Nanobody variants against the prophage regulator AlpA

The target is the prophage CP4-57 regulatory protein AlpA, from Alphaproteobacteria. The site is mostly helical, with adjoining loops, and mixes exposed methionine, leucine and alanine side chains with polar and charged ones.

Target sequence: MKIEDGRKTLATREDLKRMGINVSRTTLLRWELNGRFPRRIRMGGTSVAWFMSEIQDWLADRADERTRTHYAEY

Starting nanobody (VHH): EVQLLESGGGEVQPGGSLRLSCAASGFTVSDYLMSWYRQAPGKQREWVSVILIDGGTWYAESVKGRFTISRDNAKNTLYLQMSSLRAEDTAVYYCAKFDVPNYLDPSIYWGQGTLVTVKP

The two are predicted to dock like this:
Amino acid sequence: MKIEDGRKTLATREDLKRMGINVSRTTLLRWELNGRFPRRIRMGGTSVAWFMSEIQDWLADRADERTRTHYAEY
Amino acid sequence: EVQLLESGGGEVQPGGSLRLSCAASGFTVSDYLMSWYRQAPGKQREWVSVILIDGGTWYAESVKGRFTISRDNAKNTLYLQMSSLRAEDTAVYYCAKFDVPNYLDPSIYWGQGTLVTVKP
């Protein structure tokens, strides 16, 4: 039986890595606490996840911000 | 060199369906994260859906169960099949390619957008 569990809306840390967000757990937590990355949500037990919507918007905002930064040309 | 050309937008009645297309050139769509975003007048851009390189898909809660992201690698084209459309889905829809050459420095390439209007 094929089960459609509902379409995914949450990302795990492994999903973040698959998207290119490959930083240590300690660094990621520090970013969250400083308001520099979307806050994780607690799943049952010790599991954590993030809303993919927040991650994708964060990536887009970071990319837009970088595009407007003027870097020295060499 | 990277280009993304969206099409398929238009006016529909509530409950209607549309299929958006995003024809890509300058890169292979299956090698990158590809996403759809939308922006309604006077609102911030919001994410709609993503398809990862391995084919996994995610959706915003507001569109889950109504929208389906897919790609056709032979045509190098990303799709968004929209059904059960509602007035709040009215927006300009953008196709986006993520480029993460260095995991510290993400960038996104945007298409020009295609307007979807759902008549209230």

Numbering runs sequentially along each chain and follows no antibody scheme. At the start, the binder's CDR1 meets target Met19 and Gln56, CDR2 spans from target Lys8 to Arg18 and Met52, and CDR3 follows the target helix from Leu59 to Arg66. The framework joins in through residues including Tyr37, Arg45 and Trp47. All structures and outcomes here are computed predictions; nothing was measured. Each mutant is compared with its parent, the best design up to that point.

1. Trp58→His in the binder's CDR2 is a large predicted regression from the parent. The tryptophan lies against target Lys8, Thr9, Asp15 and Met52 and hydrogen-bonds to the Leu10 backbone. With histidine the binder cannot be placed reliably, perhaps because a smaller, more polar ring covers this broad patch poorly.

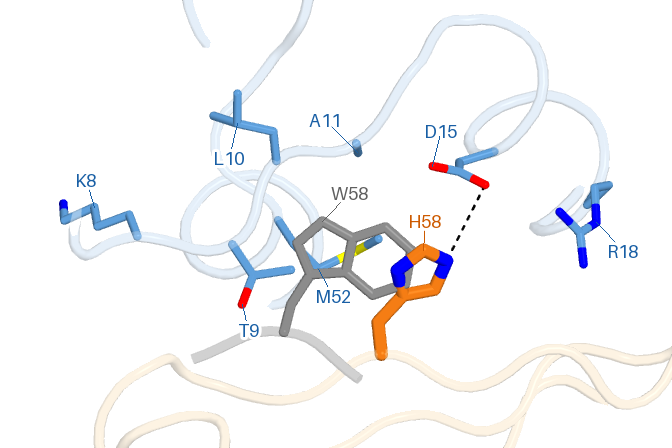
Trp58→His near target Lys8, Leu10, Asp15 and Met52, with the old side chain gray, the new one orange and target residues blue. Each close-up shows one of several predicted models, with close polar atoms joined by dashes; the description keeps to bonds found in a majority of the models.

2. With Asp54→Thr + Tyr59→Glu + Asp105→Ser, predicted binding worsens. In the parent, Asp54 and Asp105 form salt bridges with target Arg18 and Arg66 respectively, while Tyr59 pairs backbone to backbone with target Lys8. The mutant has no dependable pose. Losing the charge pairs is a plausible cause, but the substitutions cannot be separated.

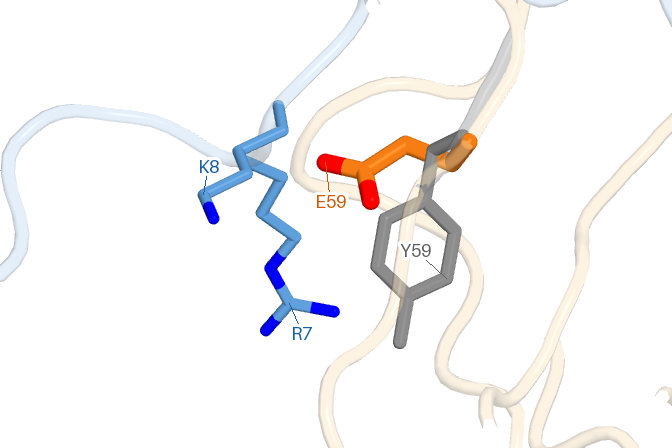
Tyr59→Glu, laid onto the parent's pose, beside target Arg7 and Lys8.

3. For Val50→His, modelled binding gets much worse. This CDR2 valine rests against target Gln56, and the mutant finds no convincing placement. A bulkier, polar ring probably does not fit where the compact valine sits.

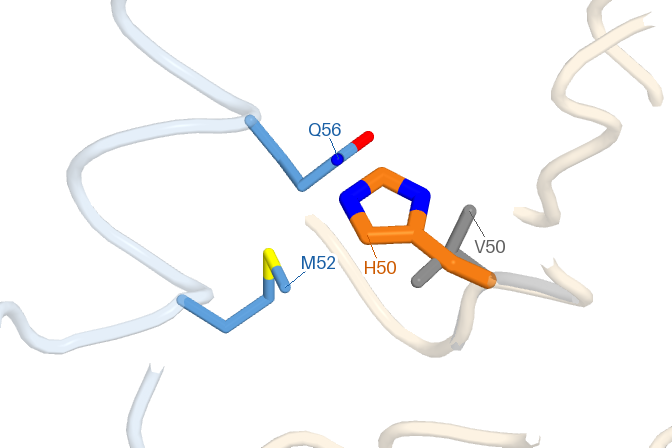
Val50→His, laid onto the parent's pose, with target Met52 and Gln56.

4. Ile108→Val in CDR3 is a predicted improvement, and this mutant becomes the parent. Both side chains touch target Ala63, so the contacts do not explain the gain. The shorter one may simply sit more comfortably against the helix.

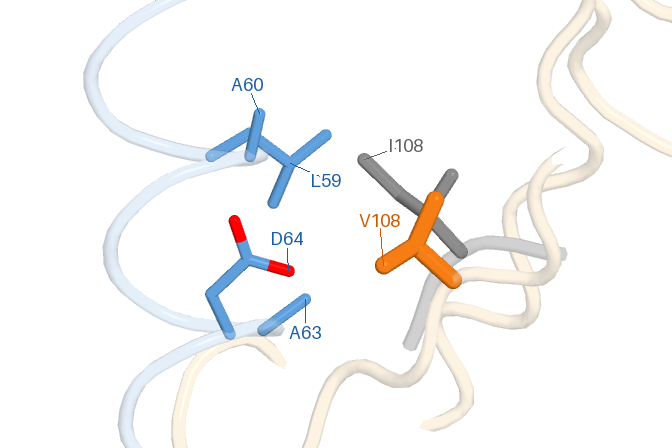
Ile108→Val beside target Leu59, Ala60, Ala63 and Asp64.

5. Computed binding with Trp58→Leu worsens. Leucine still reaches target Thr9 and Met52 but gives up Lys8, Asp15 and the hydrogen bond to Leu10. Next door, the backbone of binder Tyr59 switches from target Lys8 to Thr9. Hydrophobicity alone seems unable to replace a broad ring.

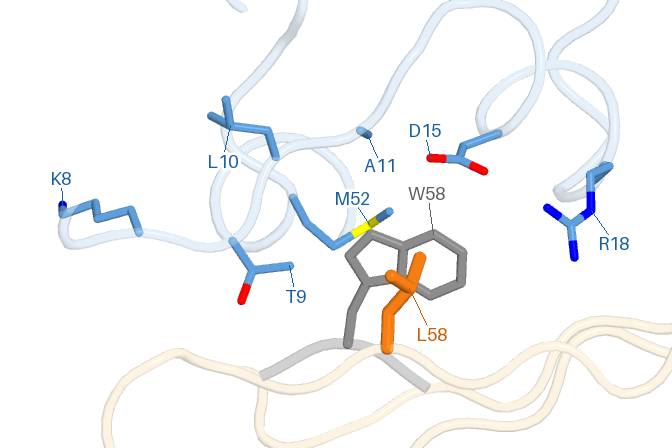
Trp58→Leu among target Lys8, Thr9, Asp15 and Met52.

6. When it comes to Ser35→Gly in CDR1, predicted binding gets far worse. The serine hydrogen-bonds to target Gln56, and without it the complex is poorly defined. Glycine removes the hydroxyl and loosens the backbone, and either could be responsible.

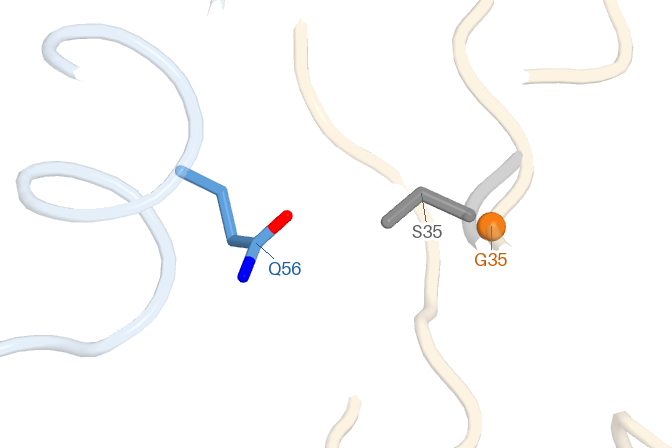
Ser35→Gly, laid onto the parent's pose, opposite target Gln56.

7. Thr57→Asp + Trp58→Gln + Phe98→Thr is a large computed step back. In the parent, Thr57 only grazes target Gly6 and Lys8, whereas Trp58 covers its broad patch and Phe98 leans on target Leu59 and Ala60. No trustworthy pose emerges. Trading both aromatic groups for smaller polar ones is the likely cost, though their shares are unknown.

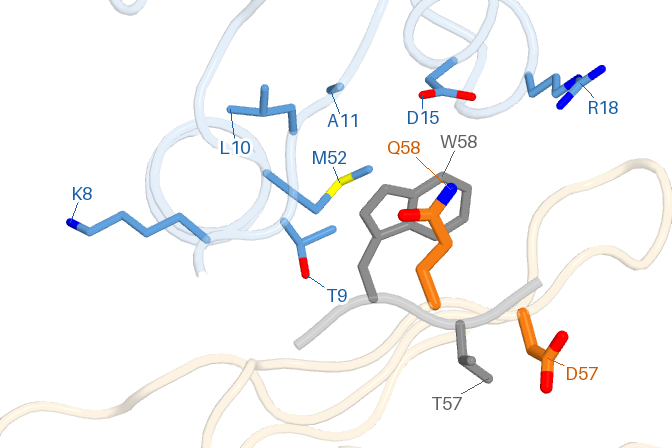
Trp58→Gln + Thr57→Asp near target Lys8, Thr9, Asp15 and Met52.

8. Expected binding with Leu33→Val + Ser35→Phe + Leu52→Ile worsens sharply, leaving the pose uncertain. Both parent leucines touch target Met19, and Leu52 also meets target Arg18. Phenylalanine cannot make the serine's hydrogen bond to target Gln56 and may crowd it, although reshaping the leucines could also hurt.

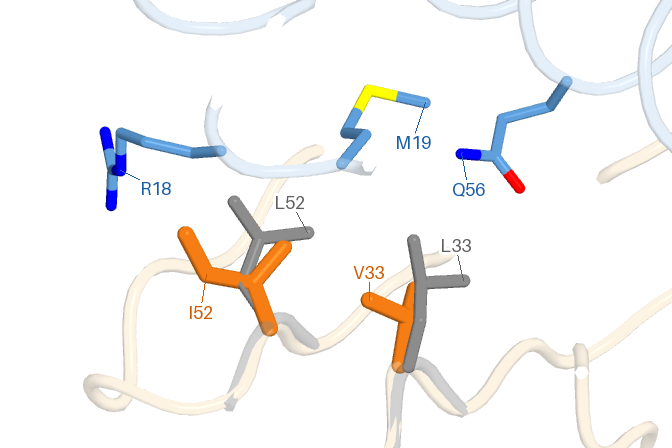
Leu33→Val + Leu52→Ile, laid onto the parent's pose, with target Arg18, Met19 and Gln56.

9. With Pro106→Ile in CDR3, predicted binding gets better, and the substitution is carried forward. Proline contacts target Leu59, Arg62 and Ala63; isoleucine contacts Leu59, Arg62 and the target's own Trp58. Its longer hydrophobic reach apparently outweighs losses elsewhere, including the contact of binder Trp110 with target Ala60.

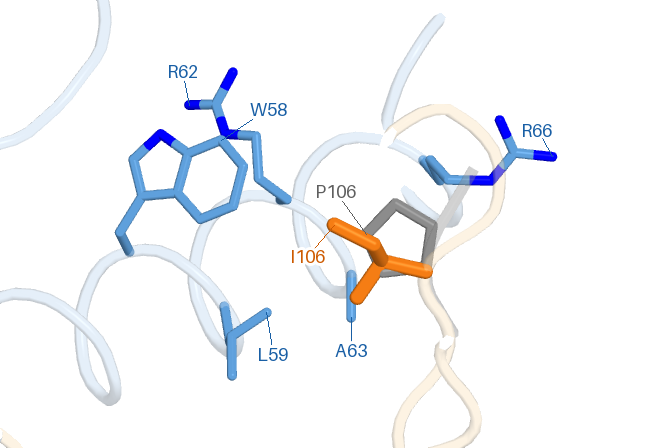
Pro106→Ile against target Trp58, Leu59, Arg62 and Ala63.

10. Tyr59→Asn + Val100→Thr + Tyr103→Asn is a large predicted regression. The parent's CDR3 sets Val100 against target Met19 and Gly20, and Tyr103 against target Val23 and Trp31. Their replacements only brush Gly20 and Trp31. The pose shifts, binder residue 59 moves its backbone bond from target Lys8 to Thr9, and binder Trp58 loses its bond to target Leu10. New contacts, such as binder Leu104 with target Trp31, evidently do not compensate.

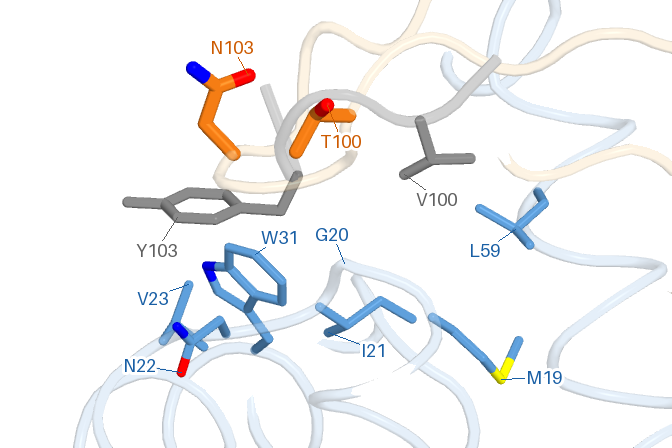
Tyr103→Asn + Val100→Thr near target Met19, Gly20, Val23 and Trp31.

11. Modelled binding with Tyr103→Thr worsens. Where tyrosine reaches target Val23 and Trp31, threonine makes no lasting contact, which suggests that this position needs a long reach and probably a ring. Hydrogen bonds also rearrange farther away: CDR2 loses those to the backbone of target Lys8 and Leu10, while binder Lys64 gains bonds to target Arg7 and Lys8.

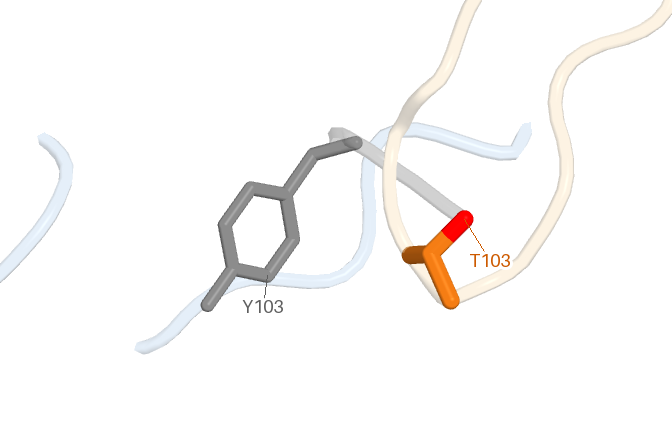
Tyr103→Thr, with the parent laid onto the mutant's pose and no target residue close enough to draw.

12. As for Ser35→Tyr + Tyr59→Thr + Tyr103→Arg, computed binding gets far worse, with no reliable placement. A bulky ring replaces the small serine facing target Gln56, and a charged chain replaces the ring on target Val23 and Trp31. Either could be damaging. Binder Tyr59 bonds to target Lys8 through its backbone, so that substitution is harder to interpret.

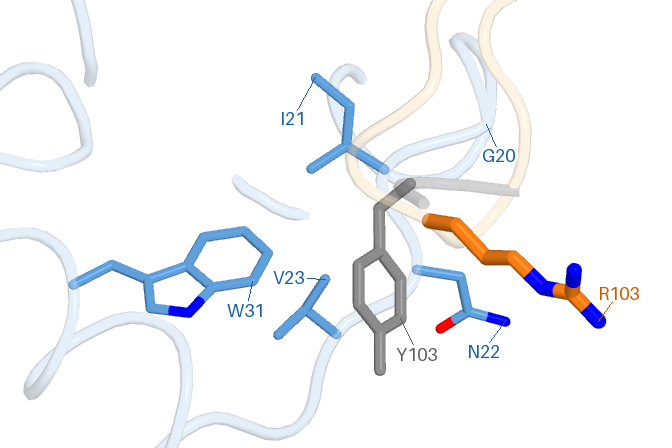
Tyr103→Arg, laid onto the parent's pose, near target Gly20, Val23 and Trp31.

13. Val100→Thr, now on its own, is a predicted regression from the parent. Valine nestles against target Met19 and Gly20, whereas the similarly shaped threonine hydrogen-bonds to the Met19 backbone. That bond probably fails to repay the lost nonpolar contact and the cost of stripping water from a hydroxyl.

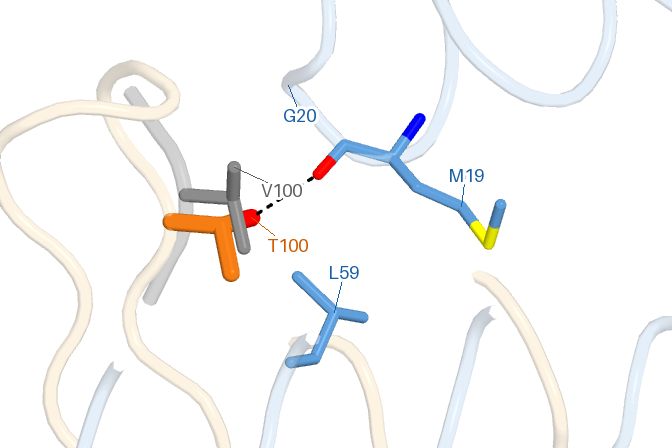
Val100→Thr beside target Met19, Gly20 and Leu59.

14. Predicted binding with Leu33→Met + Trp58→Phe + Leu104→Phe improves, and all three pass into the parent. Methionine keeps leucine's contact with target Met19. Phe58 retains target Lys8, Leu10, Asp15 and Met52 while giving up Thr9 and the hydrogen bond to Leu10, so that bond appears dispensable here. Binder Leu104 only skims target Arg66, and Phe104 has no steady partner. The contacts do not reveal which substitution brings the gain.

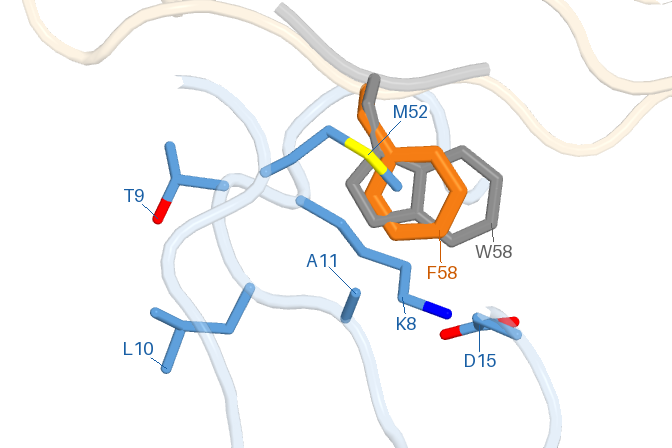
Trp58→Phe among target Lys8, Leu10, Asp15 and Met52.

15. For Met33→Arg + Thr57→Gln + Phe58→Ile, expected binding gets much worse, and the binder's position becomes uncertain. Arginine brings a charge to the hydrophobic contact with target Met19, and isoleucine removes the ring from the patch around target Met52. Both seem likelier causes than the loss of Thr57, which makes only glancing contact with target Gly6 and Lys8.

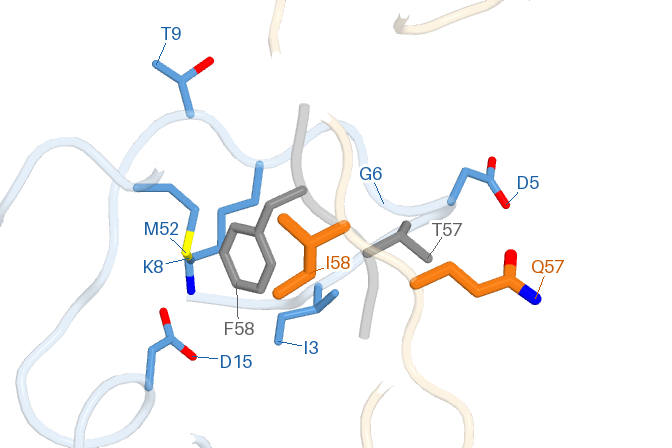
Phe58→Ile + Thr57→Gln near target Gly6, Lys8, Asp15 and Met52.

16. Phe98→Tyr in CDR3 is a large predicted setback. Phenylalanine lies against target Leu59 and Ala60. Tyrosine keeps Leu59 and gains a hydrogen bond to target Gln56, but loses Ala60, and binder Val100 parts from target Met19. The added hydroxyl may displace the loop or disturb the bonding already in place around Gln56.

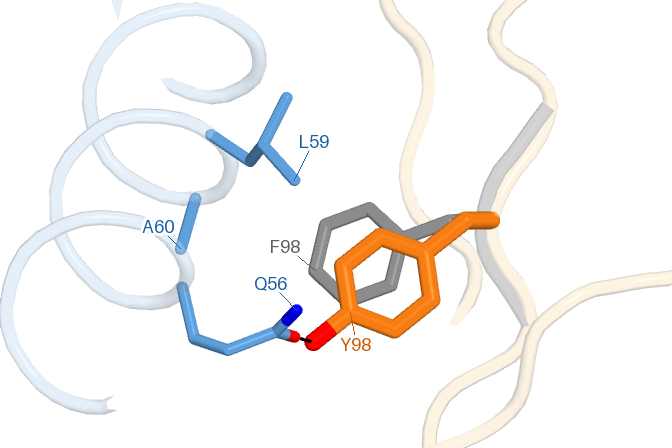
Phe98→Tyr with target Gln56, Leu59 and Ala60.

The best design in the series is mutant 14, which is predicted to bind far better than the start and has a confidently modelled interface. It carries Leu33→Met + Trp58→Phe + Leu104→Phe + Pro106→Ile + Ile108→Val.

Its sequence: EVQLLESGGGEVQPGGSLRLSCAASGFTVSDYMMSWYRQAPGKQREWVSVILIDGGTFYAESVKGRFTISRDNAKNTLYLQMSSLRAEDTAVYYCAKFDVPNYFDISVYWGQGTLVTVKP

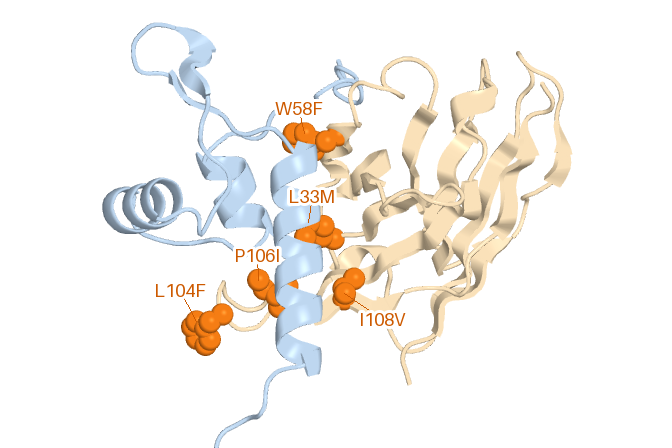
The final complex, with the target pale blue, the binder pale orange and side chains that differ from the start as orange spheres.

Against this target, the predictions favor a large hydrophobic ring, phenylalanine or tryptophan, at binder position 58, covering target Lys8, Asp15 and Met52. Around target Gln56 they favor the binder's compact Ser35 and Val50, with Phe98 nearby on target Leu59 and Ala60. Target Met19 is best met by nonpolar residues at binder positions 33 and 100, and target Val23 and Trp31 by Tyr103. Along the helix bearing target Ala63, the preferred binder residues are Ile106 and Val108. The best design also keeps salt bridges from binder Asp54 and Asp105 to target Arg18 and Arg66, and from binder Arg45 to target Asp61 and Asp64, though none is tested alone.

The predictions disfavor bulk beside target Gln56, glycine at binder position 35, and smaller polar or aliphatic replacements for the ring at 58 or a short side chain at 103. They also argue against adding hydroxyls to the nonpolar contacts: at both 98 and 100, a new hydrogen bond comes with weaker predicted binding.